# Fitting a helical minibinder to a putative pre-16S rRNA nuclease

A surface that mixes exposed hydrocarbon with charged side chains asks two things of a binder: cover the greasy parts, and compensate any polar group that loses its water in the process. That is the problem on our target, a putative pre-16S rRNA nuclease from unclassified Candidatus Gracilibacteria. The binder is a 67-residue miniprotein with two helices joined by a loop.

Target sequence: MYLGIDLGDKRCGVAVYVQGIVLPKAIILRPKLVSELRKLVKEYSVEELVVGLPYDLYGKKLRQLDKTKVFIEKLKNIFPDKKIVGIDERFTSFEADNILDTIGIKDKQGQKDDISAALILESYINKKKNTL

Starting binder: SKERRRRIRELKRELKSLFRELHKLNKIDKKNGKFSDKEADQYQSLLRQMAFAMRQLKKAEKAEKQQ

Modelled complex:
Amino acid sequence: MYLGIDLGDKRCGVAVYVQGIVLPKAIILRPKLVSELRKLVKEYSVEELVVGLPYDLYGKKLRQLDKTKVFIEKLKNIFPDKKIVGIDERFTSFEADNILDTIGIKDKQGQKDDISAALILESYINKKKNTL
Amino acid sequence: SKERRRRIRELKRELKSLFRELHKLNKIDKKNGKFSDKEADQYQSLLRQMAFAMRQLKKAEKAEKQQ
Repeated sequence: MYLGIDLGDKRCGVAVYVQGIVLPKAIILRPKLVSELRKLVKEYSVEELVVGLPYDLYGKKLRQLDKTKVFIEKLKNIFPDKKIVGIDERFTSFEADNILDTIGIKDKQGQKDDISAALILESYINKKKNTL
Repeated sequence: SKERRRRIRELKRELKSLFRELHKLNKIDKKNGKFSDKEADQYQSLLRQMAFAMRQLKKAEKAEKQQ
């Protein structure tokens, strides 16, 4: 079982992979993220947590990358028996904001939509399937 | 090159379209609390298409960067 995280300053998206299906699961306020992750990891018997690494479309590191790496190290301490993986995901907060501005001016709160977490997780699962 | 830059623009347009469709389904999920079987299948299909297009865009941008 896998869990995907799109880490944000205020809101975080979470998705799970169960029985061959990636499902958007939650948008969680940043201060509550760890407590909610403990519940989800237990509930879904999660073995691997996948965190999106924020790069722009040109591969440049975004300012949030260092914060994300610090969080990944924190997760390793919190879940020492689980695999914690950072994956290069370029359609996170930055590109989600641009797309949302284009299609839905009213819904700025959707920028931390769990769609980003689902994309992170789908990308990771697809890479594992294509290891050949 | 002109062809590569055109491809990058096309991929970005495709990603915007795919994201709009995923966003519509995600709003339905939040409102109703879950997907129907048909909506879940559609969501998975769009998600895979978007993931594929993102990989193609990454490849095209790497090649453009080498210029």

Every structure and outcome here is computed from a predicted interface, and none is measured. Each trial mutates the baseline, meaning the best binder so far.

## 1. L15F and L47H

L15F enlarges a leucine on binder helix 1, and L47H makes one on helix 2 more polar. The starting design has no reliable placement on the target, so neither leucine has contacts we can assign. It would seem that the pair leaves predicted affinity lower.

The mutant cannot be placed reliably either, so the structures offer no explanation. We keep the starting design.

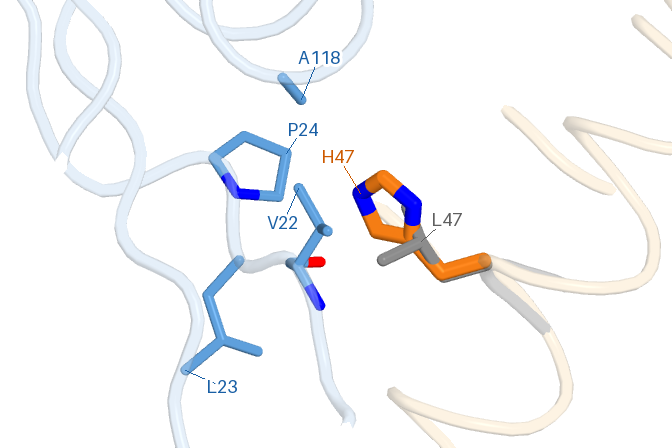
L47H near target V22, L23, P24 and A118, with the old binder laid onto the new pose, the old side chain gray, the new one orange and target residues blue. Dashes in these pictures mark polar contacts in a single prediction; the text counts only contacts that most of the models share.

## 2. D29Y

Binder D29 is a helix 1 aspartate, likewise without assignable partners. Introduce D29Y and what you get is an improvement in predicted binding.

The tyrosine lies against target L23 and P24. Aromatic rings sit well on leucine and proline, so it probably gives this nonpolar stretch of strand a cover that a carboxylate cannot. D29Y enters the baseline.

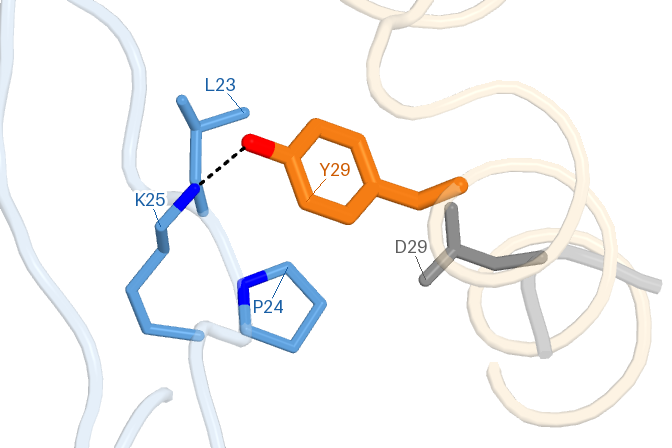
D29Y beside target L23, P24 and K25.

## 3. M54R

On helix 2, binder M54 rests against target F91. Our model suggests that M54R severely hinders recognition of the target.

The binder no longer docks convincingly. Perhaps this baseline has too little support elsewhere to absorb a new charge at a hydrophobic contact. Methionine stays.

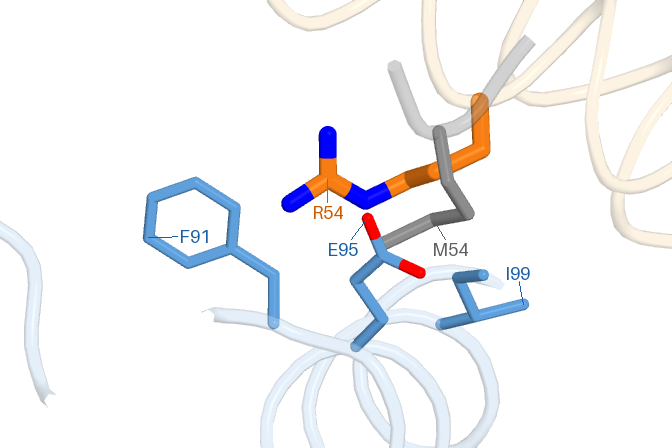
M54R with target F91, E95 and I99.

## 4. K12L and M54R

K12L replaces a helix 1 lysine with no consistent target partner, while M54R again replaces the methionine on target F91. Honestly, the double mutant looks like a long step backward in the prediction.

Its placement is again uncertain. M54R alone suffices for such a loss in this baseline, and K12L does not rescue it. Neither is kept.

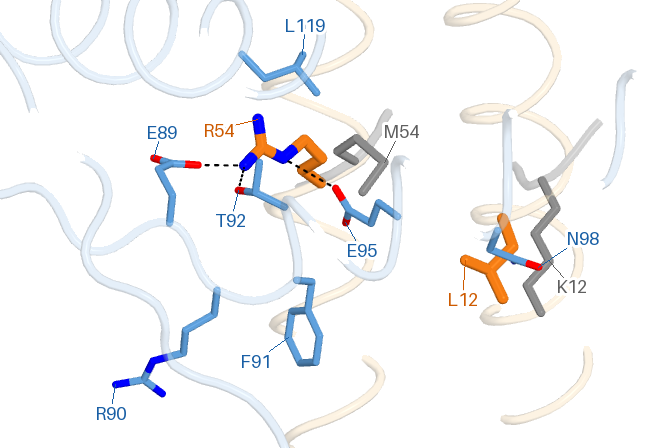
M54R and K12L, with target residues including E89, R90, F91 and E95.

## 5. K30R and R48L

Binder K30 forms a salt bridge with target D114, and binder R48 forms one with target E122 while lying near the like charge of target K129. The K30R, R48L variant shows much poorer predicted binding.

There is no trustworthy complex to inspect. R48L is the more drastic chemistry, since leucine cannot pair with a glutamate, but this trial alone cannot apportion the blame. The baseline stands.

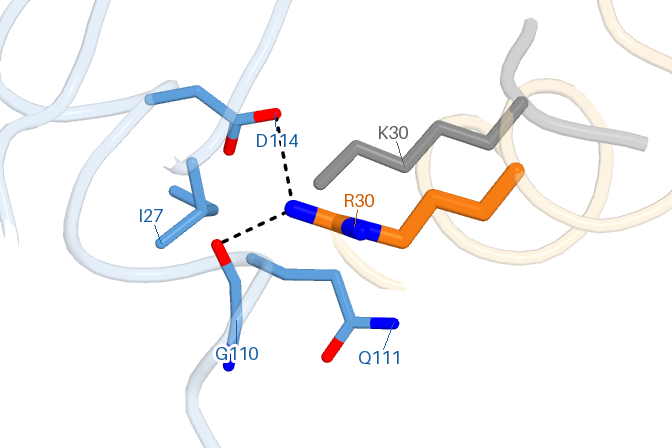
K30R near target I27, G110, Q111 and D114.

## 6. K30R

Next comes K30R by itself, replacing the lysine paired with target D114. Predicted affinity for the target is maintained.

Arginine preserves the salt bridge, and binder loop residue F35 gains contact with target P24. Either cation apparently serves, which points to R48L, alone or in combination, as the trouble in trial 5. With no clear gain, the baseline is unchanged.

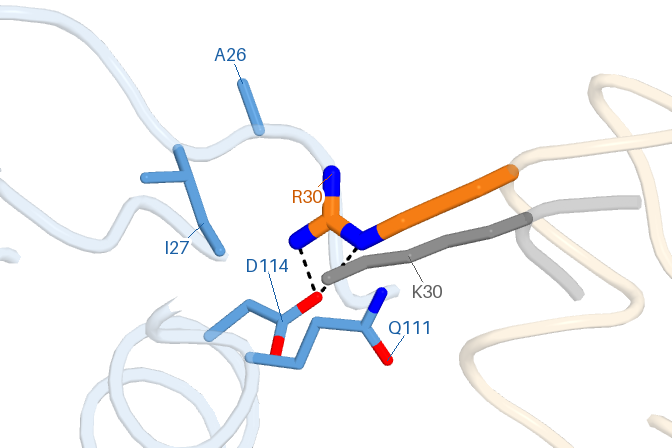
K30R with target A26, I27, Q111 and D114.

## 7. K30R and A51N

K30R, opposite target D114, now comes with A51N on helix 2, where the alanine only grazes target L119 and E122. It would seem that these mutations leave computed affinity higher.

R30 holds the salt bridge, while N51 lies against L119 and hydrogen-bonds to its backbone and to E122. Binder N26 and F35 also pick up target I115 and P24, respectively. Since K30R alone is neutral, A51N appears to make the difference, probably because its amide reaches polar groups that a methyl cannot engage. Both mutations are carried forward.

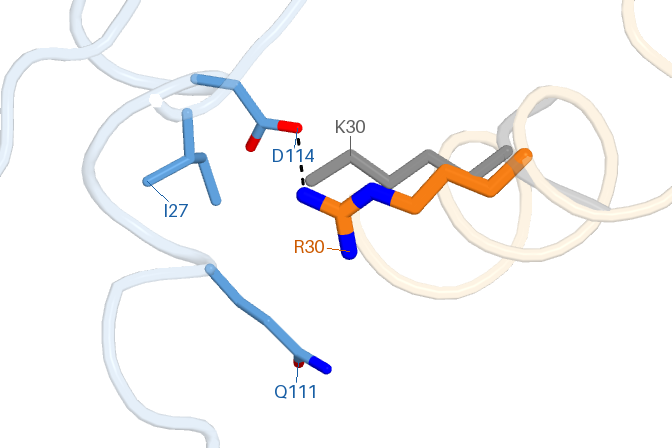
K30R facing target I27, Q111 and D114.

## 8. K16V

Binder K16, on helix 1, lies along target T102 and I103. Introduce K16V and you get no real shift in modelled binding.

Valine keeps I103 and exchanges T102 for target I99. The contact seems to depend on hydrocarbon, which the lysine stem already supplies, more than on charge. K16 remains.

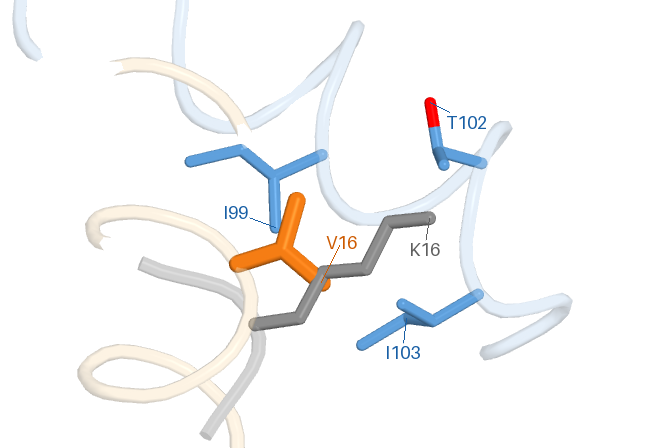
K16V beside target I99, T102 and I103.

## 9. Q44N

Binder Q44, on helix 2, touches target strand residues I21 and V22 and hydrogen-bonds to the V22 backbone. Our model suggests that Q44N enhances recognition of the target.

Asparagine makes the same contacts, so they do not explain the gain. One possibility is that an amide on a shorter tether fits the gap with less freedom to lose. Q44N joins the baseline.

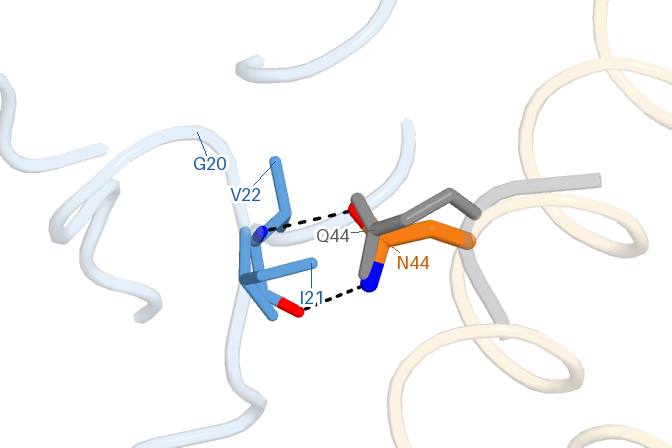
Q44N alongside target G20, I21 and V22.

## 10. Q42E and M54R

Q42E adds a negative charge at a helix 2 position with no lasting target contact, and M54R replaces the methionine against target F91. Honestly, this mutant looks like a wash in the calculation.

E42 finds no partner, while R54 retains F91 and forms a salt bridge with target E95. The mutations adopted since trial 3 may steady the complex enough to tolerate arginine, although Q42E could also contribute. We adopt neither.

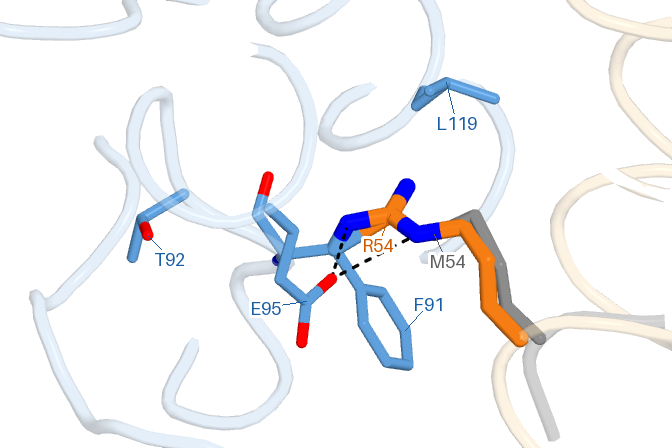
M54R among target F91, T92, E95 and L119.

## 11. N51L and R55E

N51L removes the amide bonded to target E122 and the L119 backbone, and R55E reverses the charge of a helix 2 arginine that just brushes target N126. The variant shows far poorer computed binding.

L51 touches target L119, E122 and S123 but cannot make those hydrogen bonds. E55 has no stable partner, and binder L57 leaves target F91. Covering polar groups with leucine is a plausible cost, as is bringing a glutamate toward an acidic surface, but we cannot separate the two. Both are discarded.

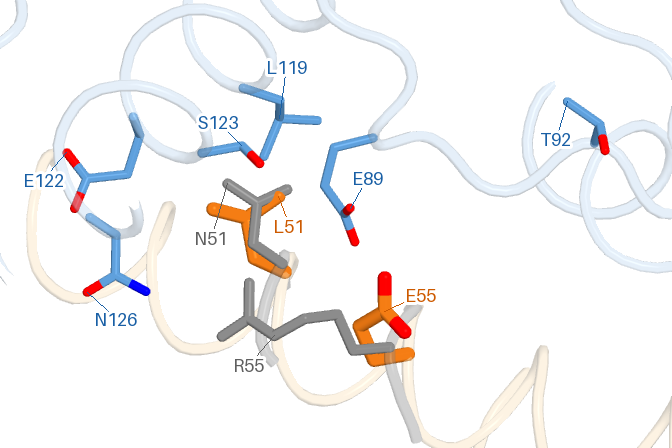
N51L and R55E, with target residues including E89, L119, E122, S123 and N126.

## 12. F19M

Binder F19, on helix 1, nestles among target I99, L100, K112 and I115. With F19M in place, predicted affinity holds about level.

Methionine keeps I99, L100 and I115 and trades K112 for target I103, while binder L57 loses target F91. This patch seems to accept a large hydrophobic side chain with or without a ring. The baseline retains F19.

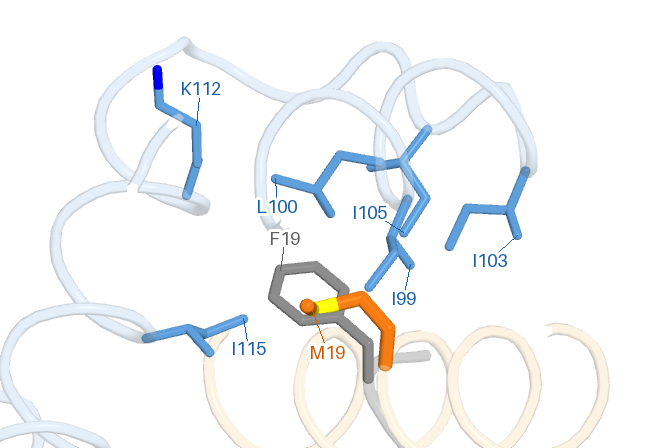
F19M among target I99, L100, I103, I105, K112 and I115.

## 13. K12L

K12L now appears alone, at a lysine that still makes no persistent contact with the target. It would seem that the mutation leaves modelled affinity lower.

Leucine finds no partner either. Binder L57 comes off target F91, but that also happens without penalty in trial 12, so the contacts leave this loss unexplained. We keep K12.

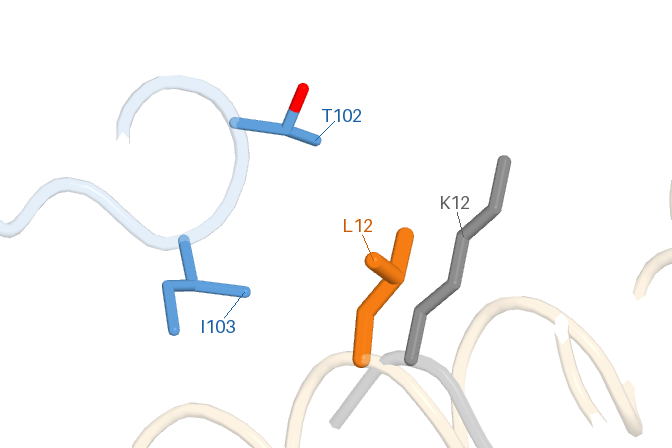
K12L with target T102 and I103.

## 14. H23L and K58A

Binder H23, on helix 1, touches and hydrogen-bonds to target Q111, while binder K58, on helix 2, sits near the like charge of target R90. Introduce H23L and K58A and predicted binding hardly moves.

The new leucine meets target I115, and the alanine meets target L57. Meanwhile, binder Y43 loses target A118, and the binder's own L57 loses target F91. New packing and reduced repulsion may simply offset the lost interactions. The baseline stays as it is.

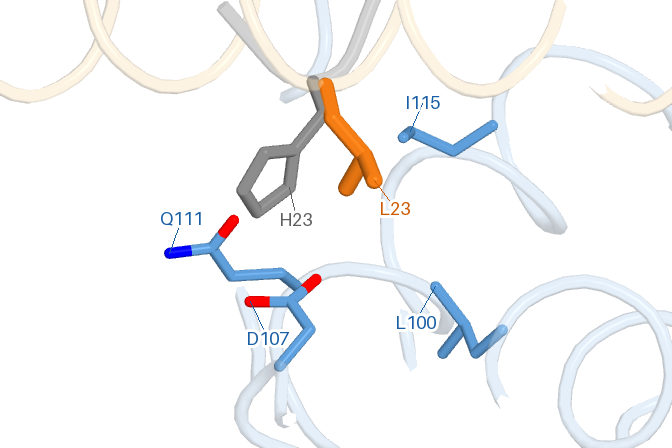
H23L near target L100, D107, Q111 and I115.

## 15. M54R

M54R is tried alone on the current baseline, where the methionine still leans on target F91. Our model suggests that it has little effect on recognition of the target.

Arginine keeps F91 and this time pairs with target E89. Binder L57 loses F91, and binder K58 is no longer close to target R90. The contrast with trial 3 suggests that this mutation's cost depends on the rest of the interface. It is not adopted here.

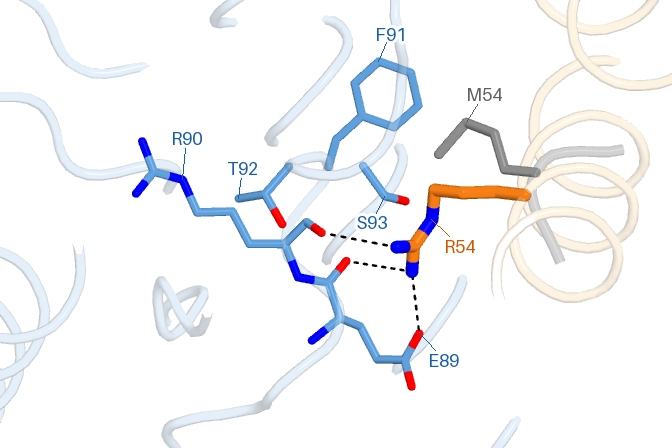
M54R beside target E89, R90, F91, T92 and S93.

## 16. H23L and M54R

H23L removes the histidine bonded to target Q111, and M54R replaces the methionine on target F91. Honestly, this mutant looks like an improvement in the prediction.

Binder L23 rests on target I115. R54 lies against F91, forms a salt bridge with target E95 and hydrogen-bonds to the backbone of target R90. Binder F19 and M50 now reach F91 as binder L57 leaves it. M54R alone is neutral, as is H23L with K58A, so the pair may cooperate to seat both helices around F91, though H23L is never tested alone. Both are kept.

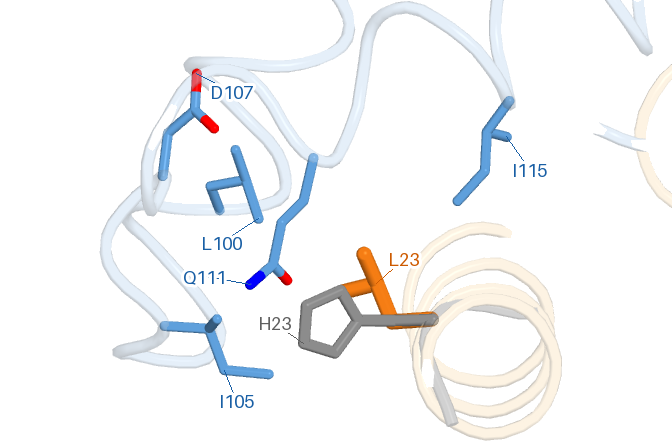
H23L with target L100, I105, D107, Q111 and I115.

## The resulting design and what the target wants

The best design comes from trial 16 and carries H23L, D29Y, K30R, Q44N, A51N and M54R. Its interface is confidently modelled, and it is predicted to bind far better than the start.

Final binder: SKERRRRIRELKRELKSLFRELLKLNKIYRKNGKFSDKEADQYNSLLRQMNFARRQLKKAEKAEKQQ

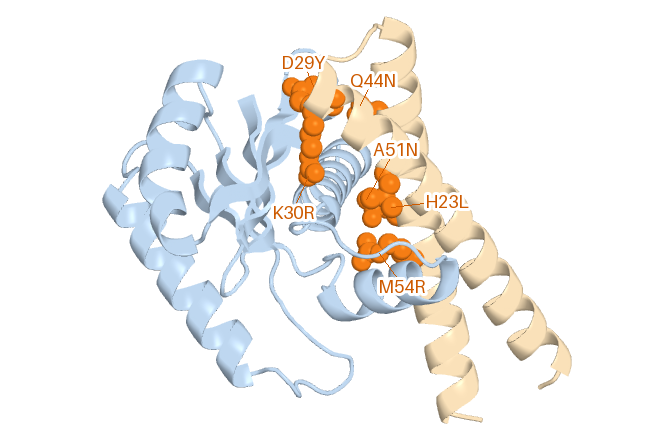
The final complex, with the target pale blue, the binder pale orange and side chains that differ from the start as orange spheres.

On binder helix 1, the predictions favor hydrophobic cover: tyrosine at 29 over target L23 and P24, phenylalanine or methionine at 19 among target I99, L100 and I115, and some hydrocarbon at 16 against target I103. Position 30 takes either lysine or arginine opposite target D114.

On helix 2, they favor short amides that reach the target backbone, with asparagine at 44 for target V22 and at 51 for target L119 and the E122 side chain. Binder L47 and M50 supply packing in between. Arginine at 54, against target F91 and E95, is favored in the developed interface together with leucine at 23 on target I115.

The predictions argue against introducing R54 before that support exists, and against leucine at binder position 12. They also disfavor the L15F and L47H pair and, on evidence from double mutants, replacing binder R48 or N51 with leucine or reversing the charge at 55. The face opposite target E122 appears best kept polar.